# Reading a minibinder's interface with Protein oar

An aspartate stands out on one strand of Protein oar from Corallococcus, a negative charge beside a patch of valines and a phenylalanine. Several glutamates lie around the same site. Facing this mixed surface is a 75-residue minibinder that makes its contacts mostly from its own strands.

The target sequence is: MRFLFHALPLLGVLLASAPTSARSDSAIFGTVIDVVTRKPMGDVVISLTSPSLQKNEEVTTTDAQGNFRIGHLPPGQYTLRVEFVAYRMYQREDLQLREGRSLRARVELAPEPDQSLIEFIGH

The starting binder is: MIKLKIDGIKYVPDTNSYYKIDKINGVRVQVVKHDDNSLKVMAAYKGKFYTAIVPLEEYLKNGALILKLEDMELQ

Every structure and every change in binding described here is computed, and none is measured. Each step edits the parent sequence, meaning the best design up to that point.

## The central strands and their edges

True or false: the variant with T15Y and Q30M binds less tightly than the parent sequence? True, it is predicted to bind less tightly. The binder's loop residue T15 only grazes target V59, whereas Y15 rests on target T60 and hydrogen-bonds to the backbone of R69. On binder strand 4, methionine gives up Q30's hydrogen bonds to the target backbone at D43 and V85, keeps the packing against F84 and V85, and adds V45. This step alone cannot apportion the loss, and neither edit is kept.

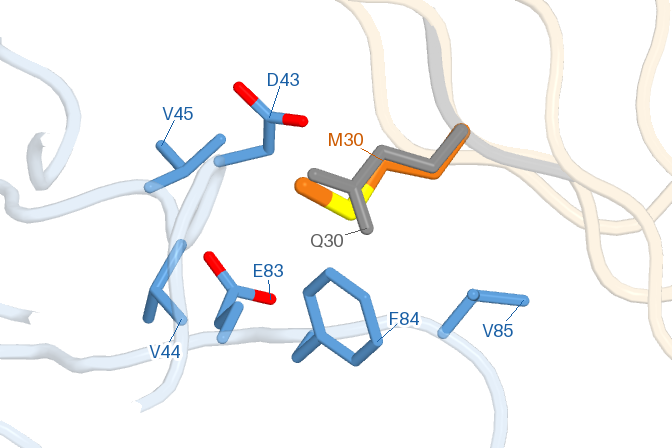
Q30M is shown with the old side chain in gray, the new one in orange, and target residues including D43, V45, F84 and V85 in blue. Throughout, dashed lines are the polar contacts of just the one model drawn; the discussion ignores those that don't recur across predictions.

Would ordering V32I with F49R give us a better binder? Yes, the prediction is a better binder, and both edits carry forward. On strand 4, the longer isoleucine keeps valine's contact with target D43 and also reaches T61. On strand 6, arginine trades phenylalanine's packing against target V85 for a hydrogen bond to its backbone, while binder M42 gains contact with target D43. Better filling, the new polar contact or both could be responsible.

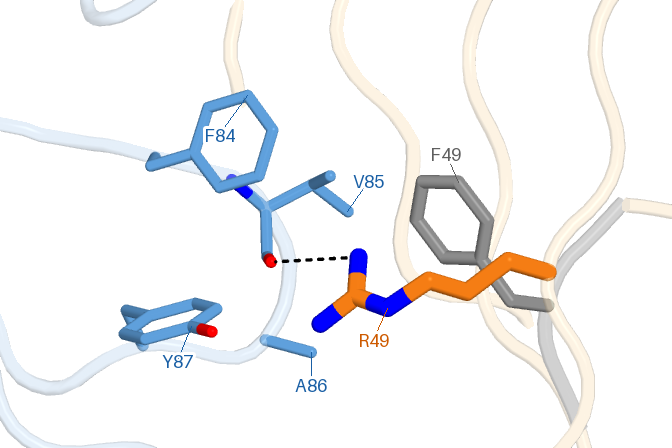
F49R is shown beside target F84, V85, A86 and Y87.

Is S17F likely to strengthen binding? Yes, modelled binding improves, and F17 joins the parent sequence. The small serine on strand 3 has no lasting contact with the target, but the phenylalanine ring lies against target V59 and T61. Both offer methyl groups to a nonpolar partner, so the gain plausibly comes from reaching a surface that serine leaves unused.

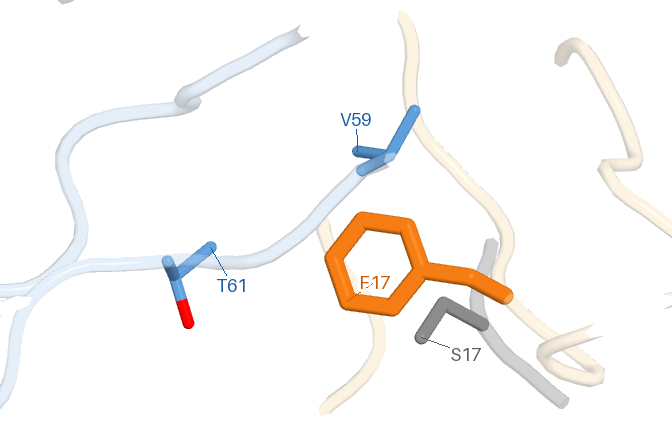
S17F is shown with target V59 and T61.

## Around the target's aspartate

True or false: I32K with R49G loosens binding? True, predicted binding is weaker, and the parent sequence stays. K32 forms a salt bridge with target D43 but loses T61, and binder K40 loses its own bridge to that aspartate, so one charge pair merely replaces another. G49 gives up the hydrogen bond to target V85 and only brushes I118 and F120. The whole binder also shifts, which makes either edit hard to blame.

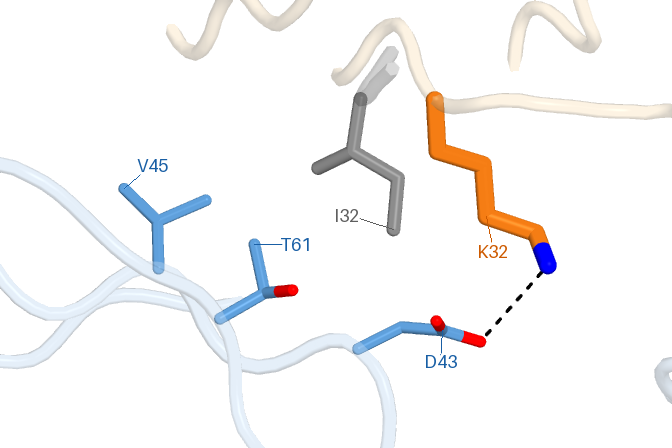
I32K is shown with target D43, V45 and T61.

Are F17T and Q30M together likely to tighten binding? No, they are predicted to be about neutral, and neither is kept. T17 barely reaches target V59 and leaves T61, while M30 packs against target V45 and F84 without glutamine's hydrogen bonds. In the binder's loop, however, D14 gains a salt bridge to target K55, and T15 a hydrogen bond to the backbone of target V59. These may make up for the missing ring.

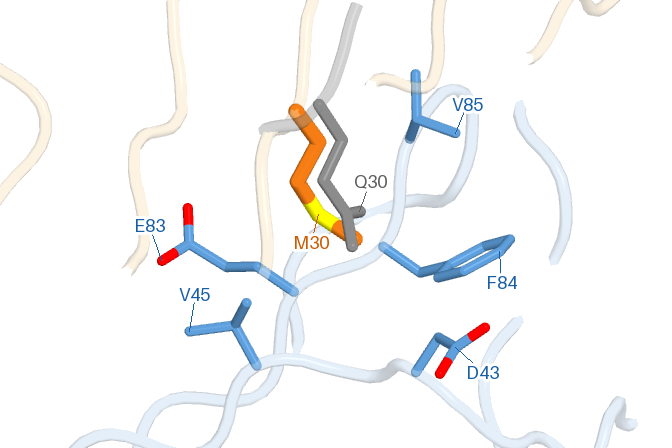
Q30M is shown among target D43, V45, E83, F84 and V85.

Would we get a better binder by ordering Q30M with I32Y? No, we expect a far worse one, and the pair is dropped. M30 stays against target F84 and V85 but cannot bond to the backbone. Y32 hydrogen-bonds to target D43 yet loses T61, and binder R49 loses its bond to target V85. Since Q30M has just appeared in a neutral pair, suspicion falls on the tyrosine, perhaps too bulky for this position.

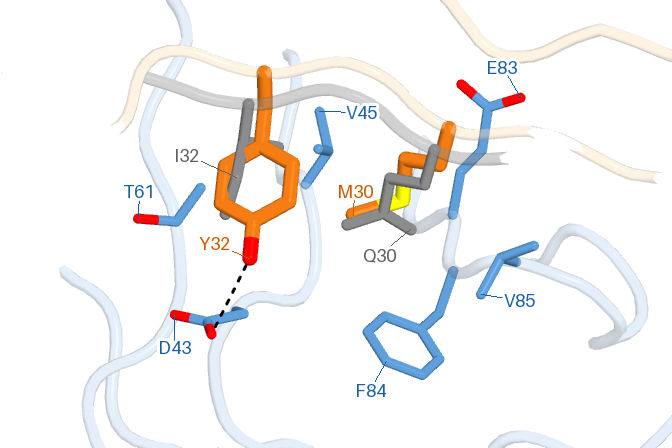
Q30M and I32Y are shown with target residues including D43, T61, F84 and V85.

## The flanks of the binding face

True or false: combining F17Y and R49Y weakens binding? False, computed binding is roughly equal, and the parent sequence stands. Y17 keeps the ring against target V59 and T61, touches T60 and adds a hydrogen bond to T61. Y49 packs against target V85 in place of arginine's backbone bond. A hydroxyl must shed water to bond with a protein, which may be why the new bond brings no evident gain.

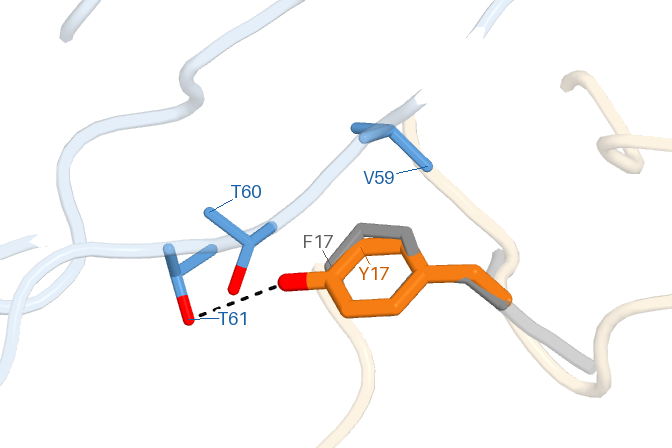
F17Y is shown with target V59, T60 and T61.

Would ordering V29L improve on what we have? No, it is modelled as an equivalent binder and is not adopted. Valine and leucine at this strand 4 position both barely reach target V85. Neighboring side chains in a strand point in opposite directions, so with binder Q30 facing the target, position 29 probably faces mostly away.

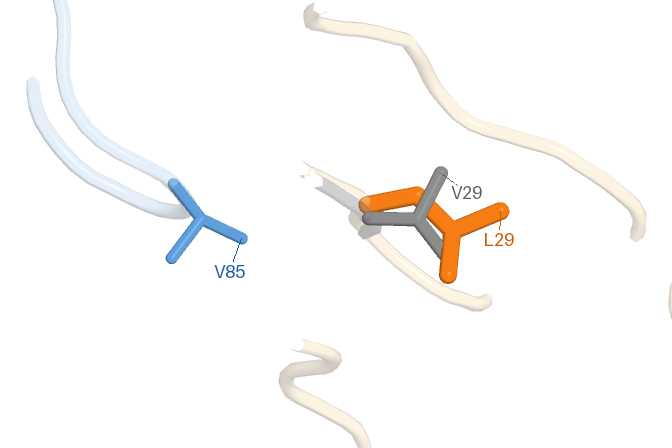
V29L is shown with target V85.

Is R49Y by itself likely to strengthen binding? No, the prediction is about neutral, so arginine stays. Tyrosine loses the hydrogen bond to the backbone of target V85 and instead lies against V85 and A86. This target loop seems to accept either large side chain, which suggests that arginine's charge is not essential.

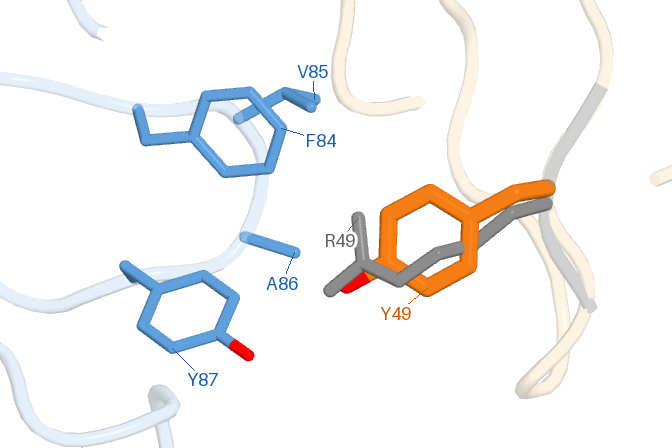
R49Y is shown beside target F84, V85, A86 and Y87.

True or false: the variant with T15N and M42I holds the target less tightly? False, it is predicted to bind more tightly, and both edits carry forward. Where T15 only skims target E58 and V59, N15 packs against both and hydrogen-bonds to E58 and the backbone of V59. On strand 5, I42 keeps methionine's contacts with target D43 and F84 and adds V85. Binder R49 meanwhile trades its backbone bond for packing on target F84. An amide suits the polar groups and a branched hydrocarbon suits the nonpolar patch, but their shares cannot be separated.

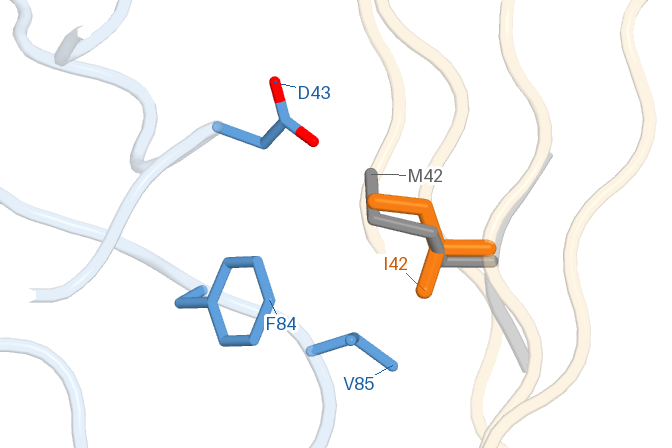
M42I is shown with target D43, F84 and V85.

## Facing the target's F84 and V85 loop

Would an order for R28K with Q30F bring us a better binder? No, the predicted binder is far worse, and both edits are discarded. On strand 4, K28 preserves arginine's contact with target A86 and its salt bridge to E112. F30 loses the backbone hydrogen bonds and spreads across target V45, E83, F84 and V85, while binder K40 and I42 stop packing against target D43. The rigid ring may be holding its neighbors away, although the lysine cannot be cleared of blame.

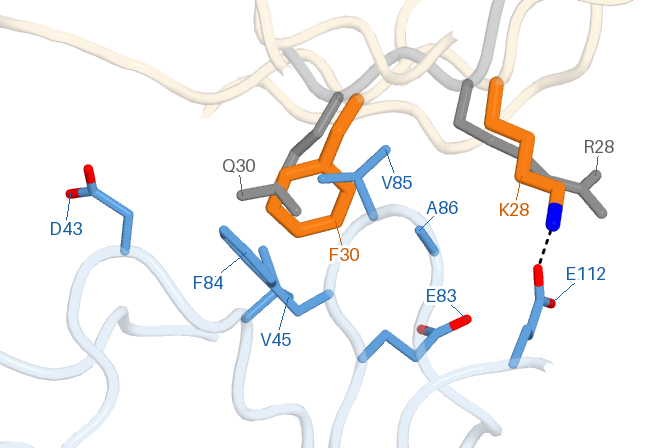
Q30F and R28K are shown with target residues including D43, F84, V85, A86 and E112.

Is Q30M alone likely to strengthen binding? No, its computed effect is about neutral, and glutamine remains. Methionine retains the packing against target F84 and V85 but forfeits the backbone bonds to D43 and V85, and binder K40 no longer packs against target D43. Those hydrogen bonds thus appear dispensable when a flexible chain of similar size fills the space. This points toward T15Y and I32Y in the earlier losses, though the parent sequence has changed since then.

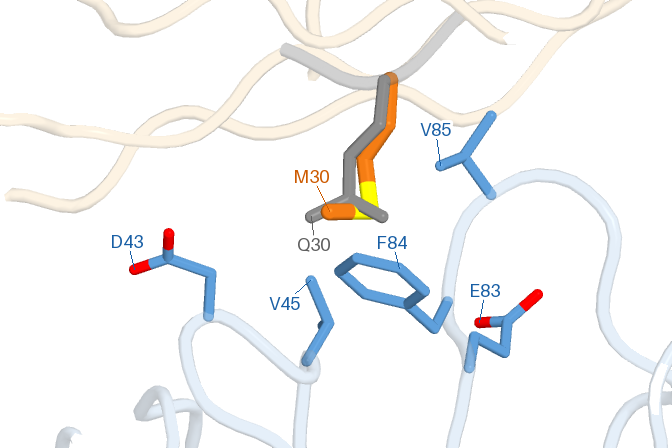
Q30M is shown with target D43, V45, E83, F84 and V85.

True or false: A44F makes binding less tight? False, modelled binding is roughly unchanged, and the edit is left behind. Alanine on binder strand 5 scarcely meets target V85 and A86, whereas phenylalanine packs against both. The contacts do not explain why this added packing earns nothing.

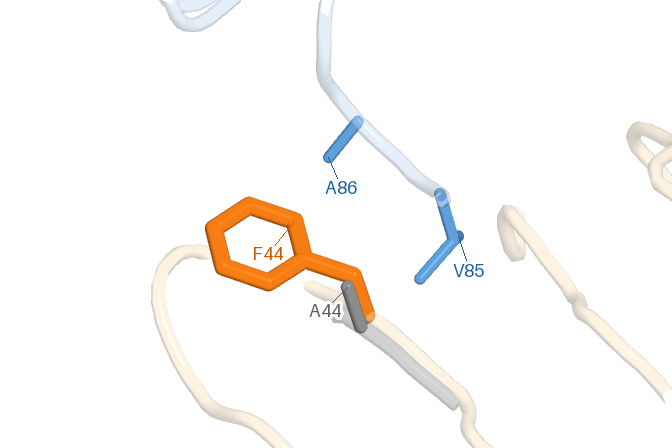
A44F is shown with target V85 and A86.

## Across the target's strands

Would ordering I32E with I42T give us a better binder than we have now? No, the prediction is a far worse one, so neither edit stays. E32 still touches target T61 but brings a negative charge close to D43. T42 keeps only target V85, letting go of D43 and F84, and binder R49 also loses target F84. Charge repulsion and thinner nonpolar packing are both reasonable explanations.

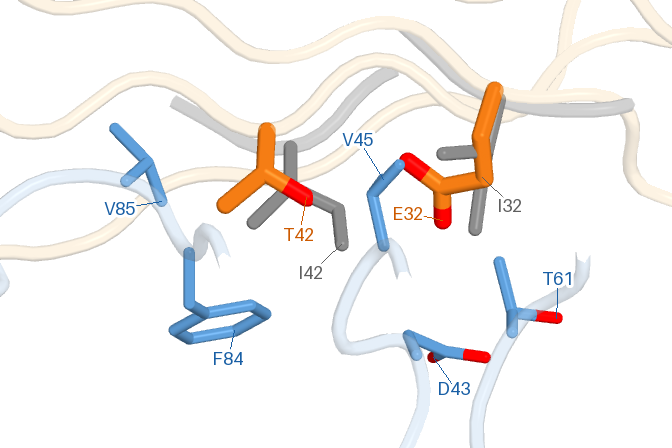
I32E and I42T are shown with target D43, V45, T61, F84 and V85.

Is I32F with I42A likely to tighten binding? No, the pair is expected to weaken it greatly and is set aside. F32 touches target D43 but misses T61. A42 barely reaches target V85, where isoleucine spans D43, F84 and V85. Adding bulk on one strand apparently does not replace what is removed from the next, and the ring may itself fit poorly.

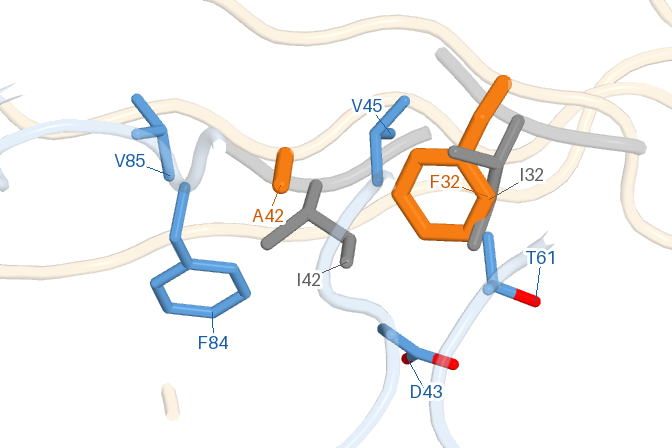
I32F and I42A are shown with target D43, V45, T61, F84 and V85.

True or false: Y19H with Q30H binds less tightly than the parent sequence? True, and the predicted loss is large, so the pair is rejected. On strand 3, Y19 lies across target V45, E57 and V59 and hydrogen-bonds to E57, while the smaller histidine retains only V45. H30 packs against target V45, F84 and V85 and keeps the backbone bond to V85, but not that to D43. Losing tyrosine's reach is a plausible cause, though a ring at position 30 may also hurt.

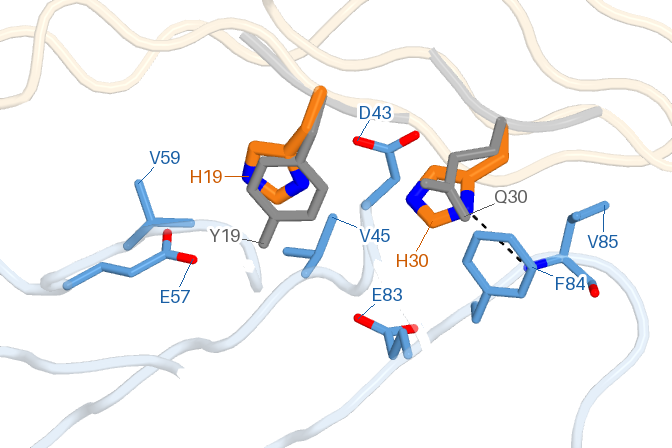
Q30H and Y19H are shown with target residues including D43, V45, E57, V59 and V85.

Would we do better to order V12M with I32Y? No, this is modelled as a far worse binder, and the parent sequence is unchanged. On strand 2, M12 keeps valine's contact with target E57 but loses V59. Y32 hydrogen-bonds to target D43 and this time retains T61, yet binder N15 loses its hold on target E58. Both pairs containing Y32 fare badly, so losing target T61 cannot be the whole explanation, and neither pair isolates the tyrosine.

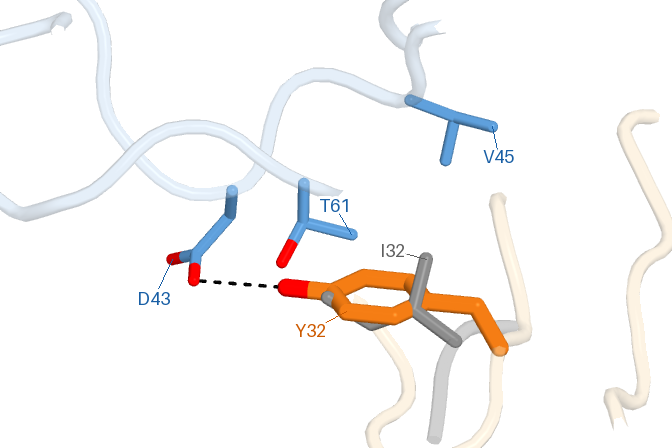
I32Y is shown with target D43, V45 and T61.

## The rim of the interface

Are V12D and N15Q likely to strengthen binding? No, computed binding falls sharply, and neither is kept. D12 gains a salt bridge with target K55 but abandons valine's packing against E57 and V59. Q15, one methylene longer than asparagine, loses the hydrogen bonds and only brushes target E58 and V59. The new charge pairing seems a poor exchange for a close fit along this stretch.

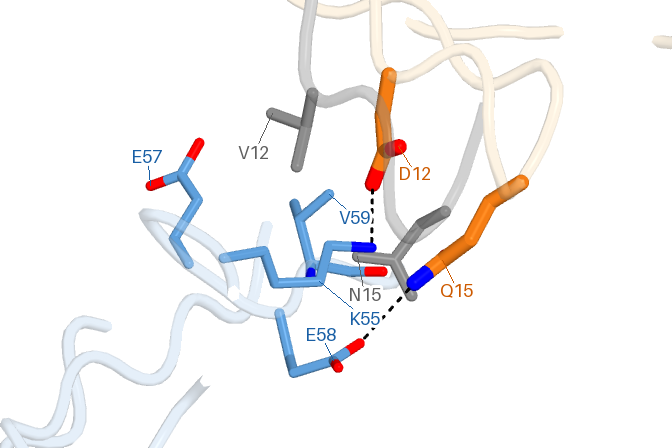
N15Q and V12D are shown with target K55, E57, E58 and V59.

True or false: R49A binds less tightly than the parent sequence? True, it is predicted to be far worse, and arginine is retained. R49 packs against target F84, which alanine is probably too short to reach. The variant cannot be placed on the target with any confidence, however, so its contacts are unknown and that explanation remains tentative.

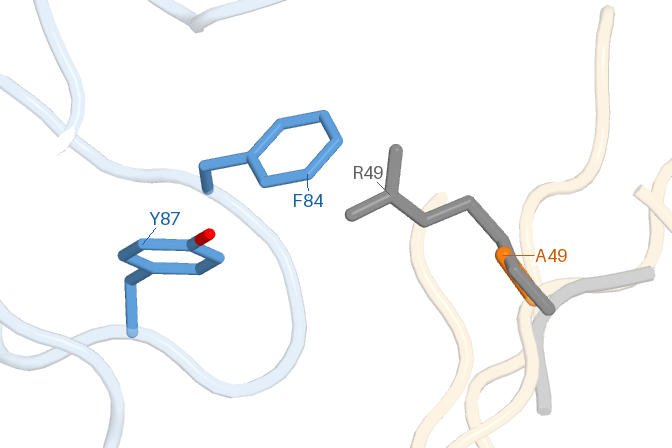
R49A is shown laid onto the parent sequence's pose, with target F84 and Y87.

## The whole interface

The best design carries T15N, S17F, V32I, M42I and F49R. It is predicted to bind far better than the starting binder, and its interface is modelled with confidence.

Its sequence is: MIKLKIDGIKYVPDNNFYYKIDKINGVRVQVIKHDDNSLKVIAAYKGKRYTAIVPLEEYLKNGALILKLEDMELQ

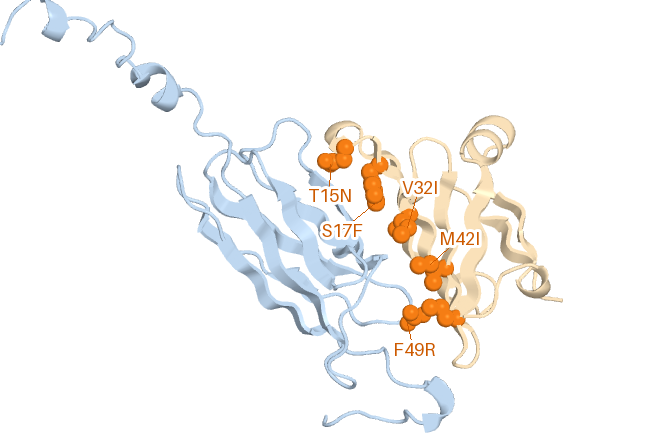
The whole final complex is shown with the target in pale blue, the binder in pale orange, and the side chains that differ from the start as orange spheres.

What, then, does this target want from a binder? At the center, the predictions favor medium-sized, branched nonpolar side chains: I32 against target D43 and T61, and I42 against target D43, F84 and V85, with binder K40 supplying the aspartate's counter-charge. Binder position 30 accepts a flexible glutamine or methionine. Position 49 appears to need a large side chain against the target loop, with arginine and tyrosine about equal.

Around target V59, the predictions favor a binder with compact V12, a short hydrogen-bonding amide at 15 and tyrosine at 19, although the evidence for each comes from paired edits. Phenylalanine at 17 is the only improvement traced to a single edit, and tyrosine or threonine there holds level within a pair. In the final model, binder K10 and R28 also form salt bridges with target E57 and E112, respectively.

The predictions disfavor alanine at binder position 49. With the caution due to paired edits, they also disfavor charges or rings at 32, rings at 30, small residues at 42 and longer side chains at 15. Added contact alone, as with A44F, does not guarantee stronger predicted binding.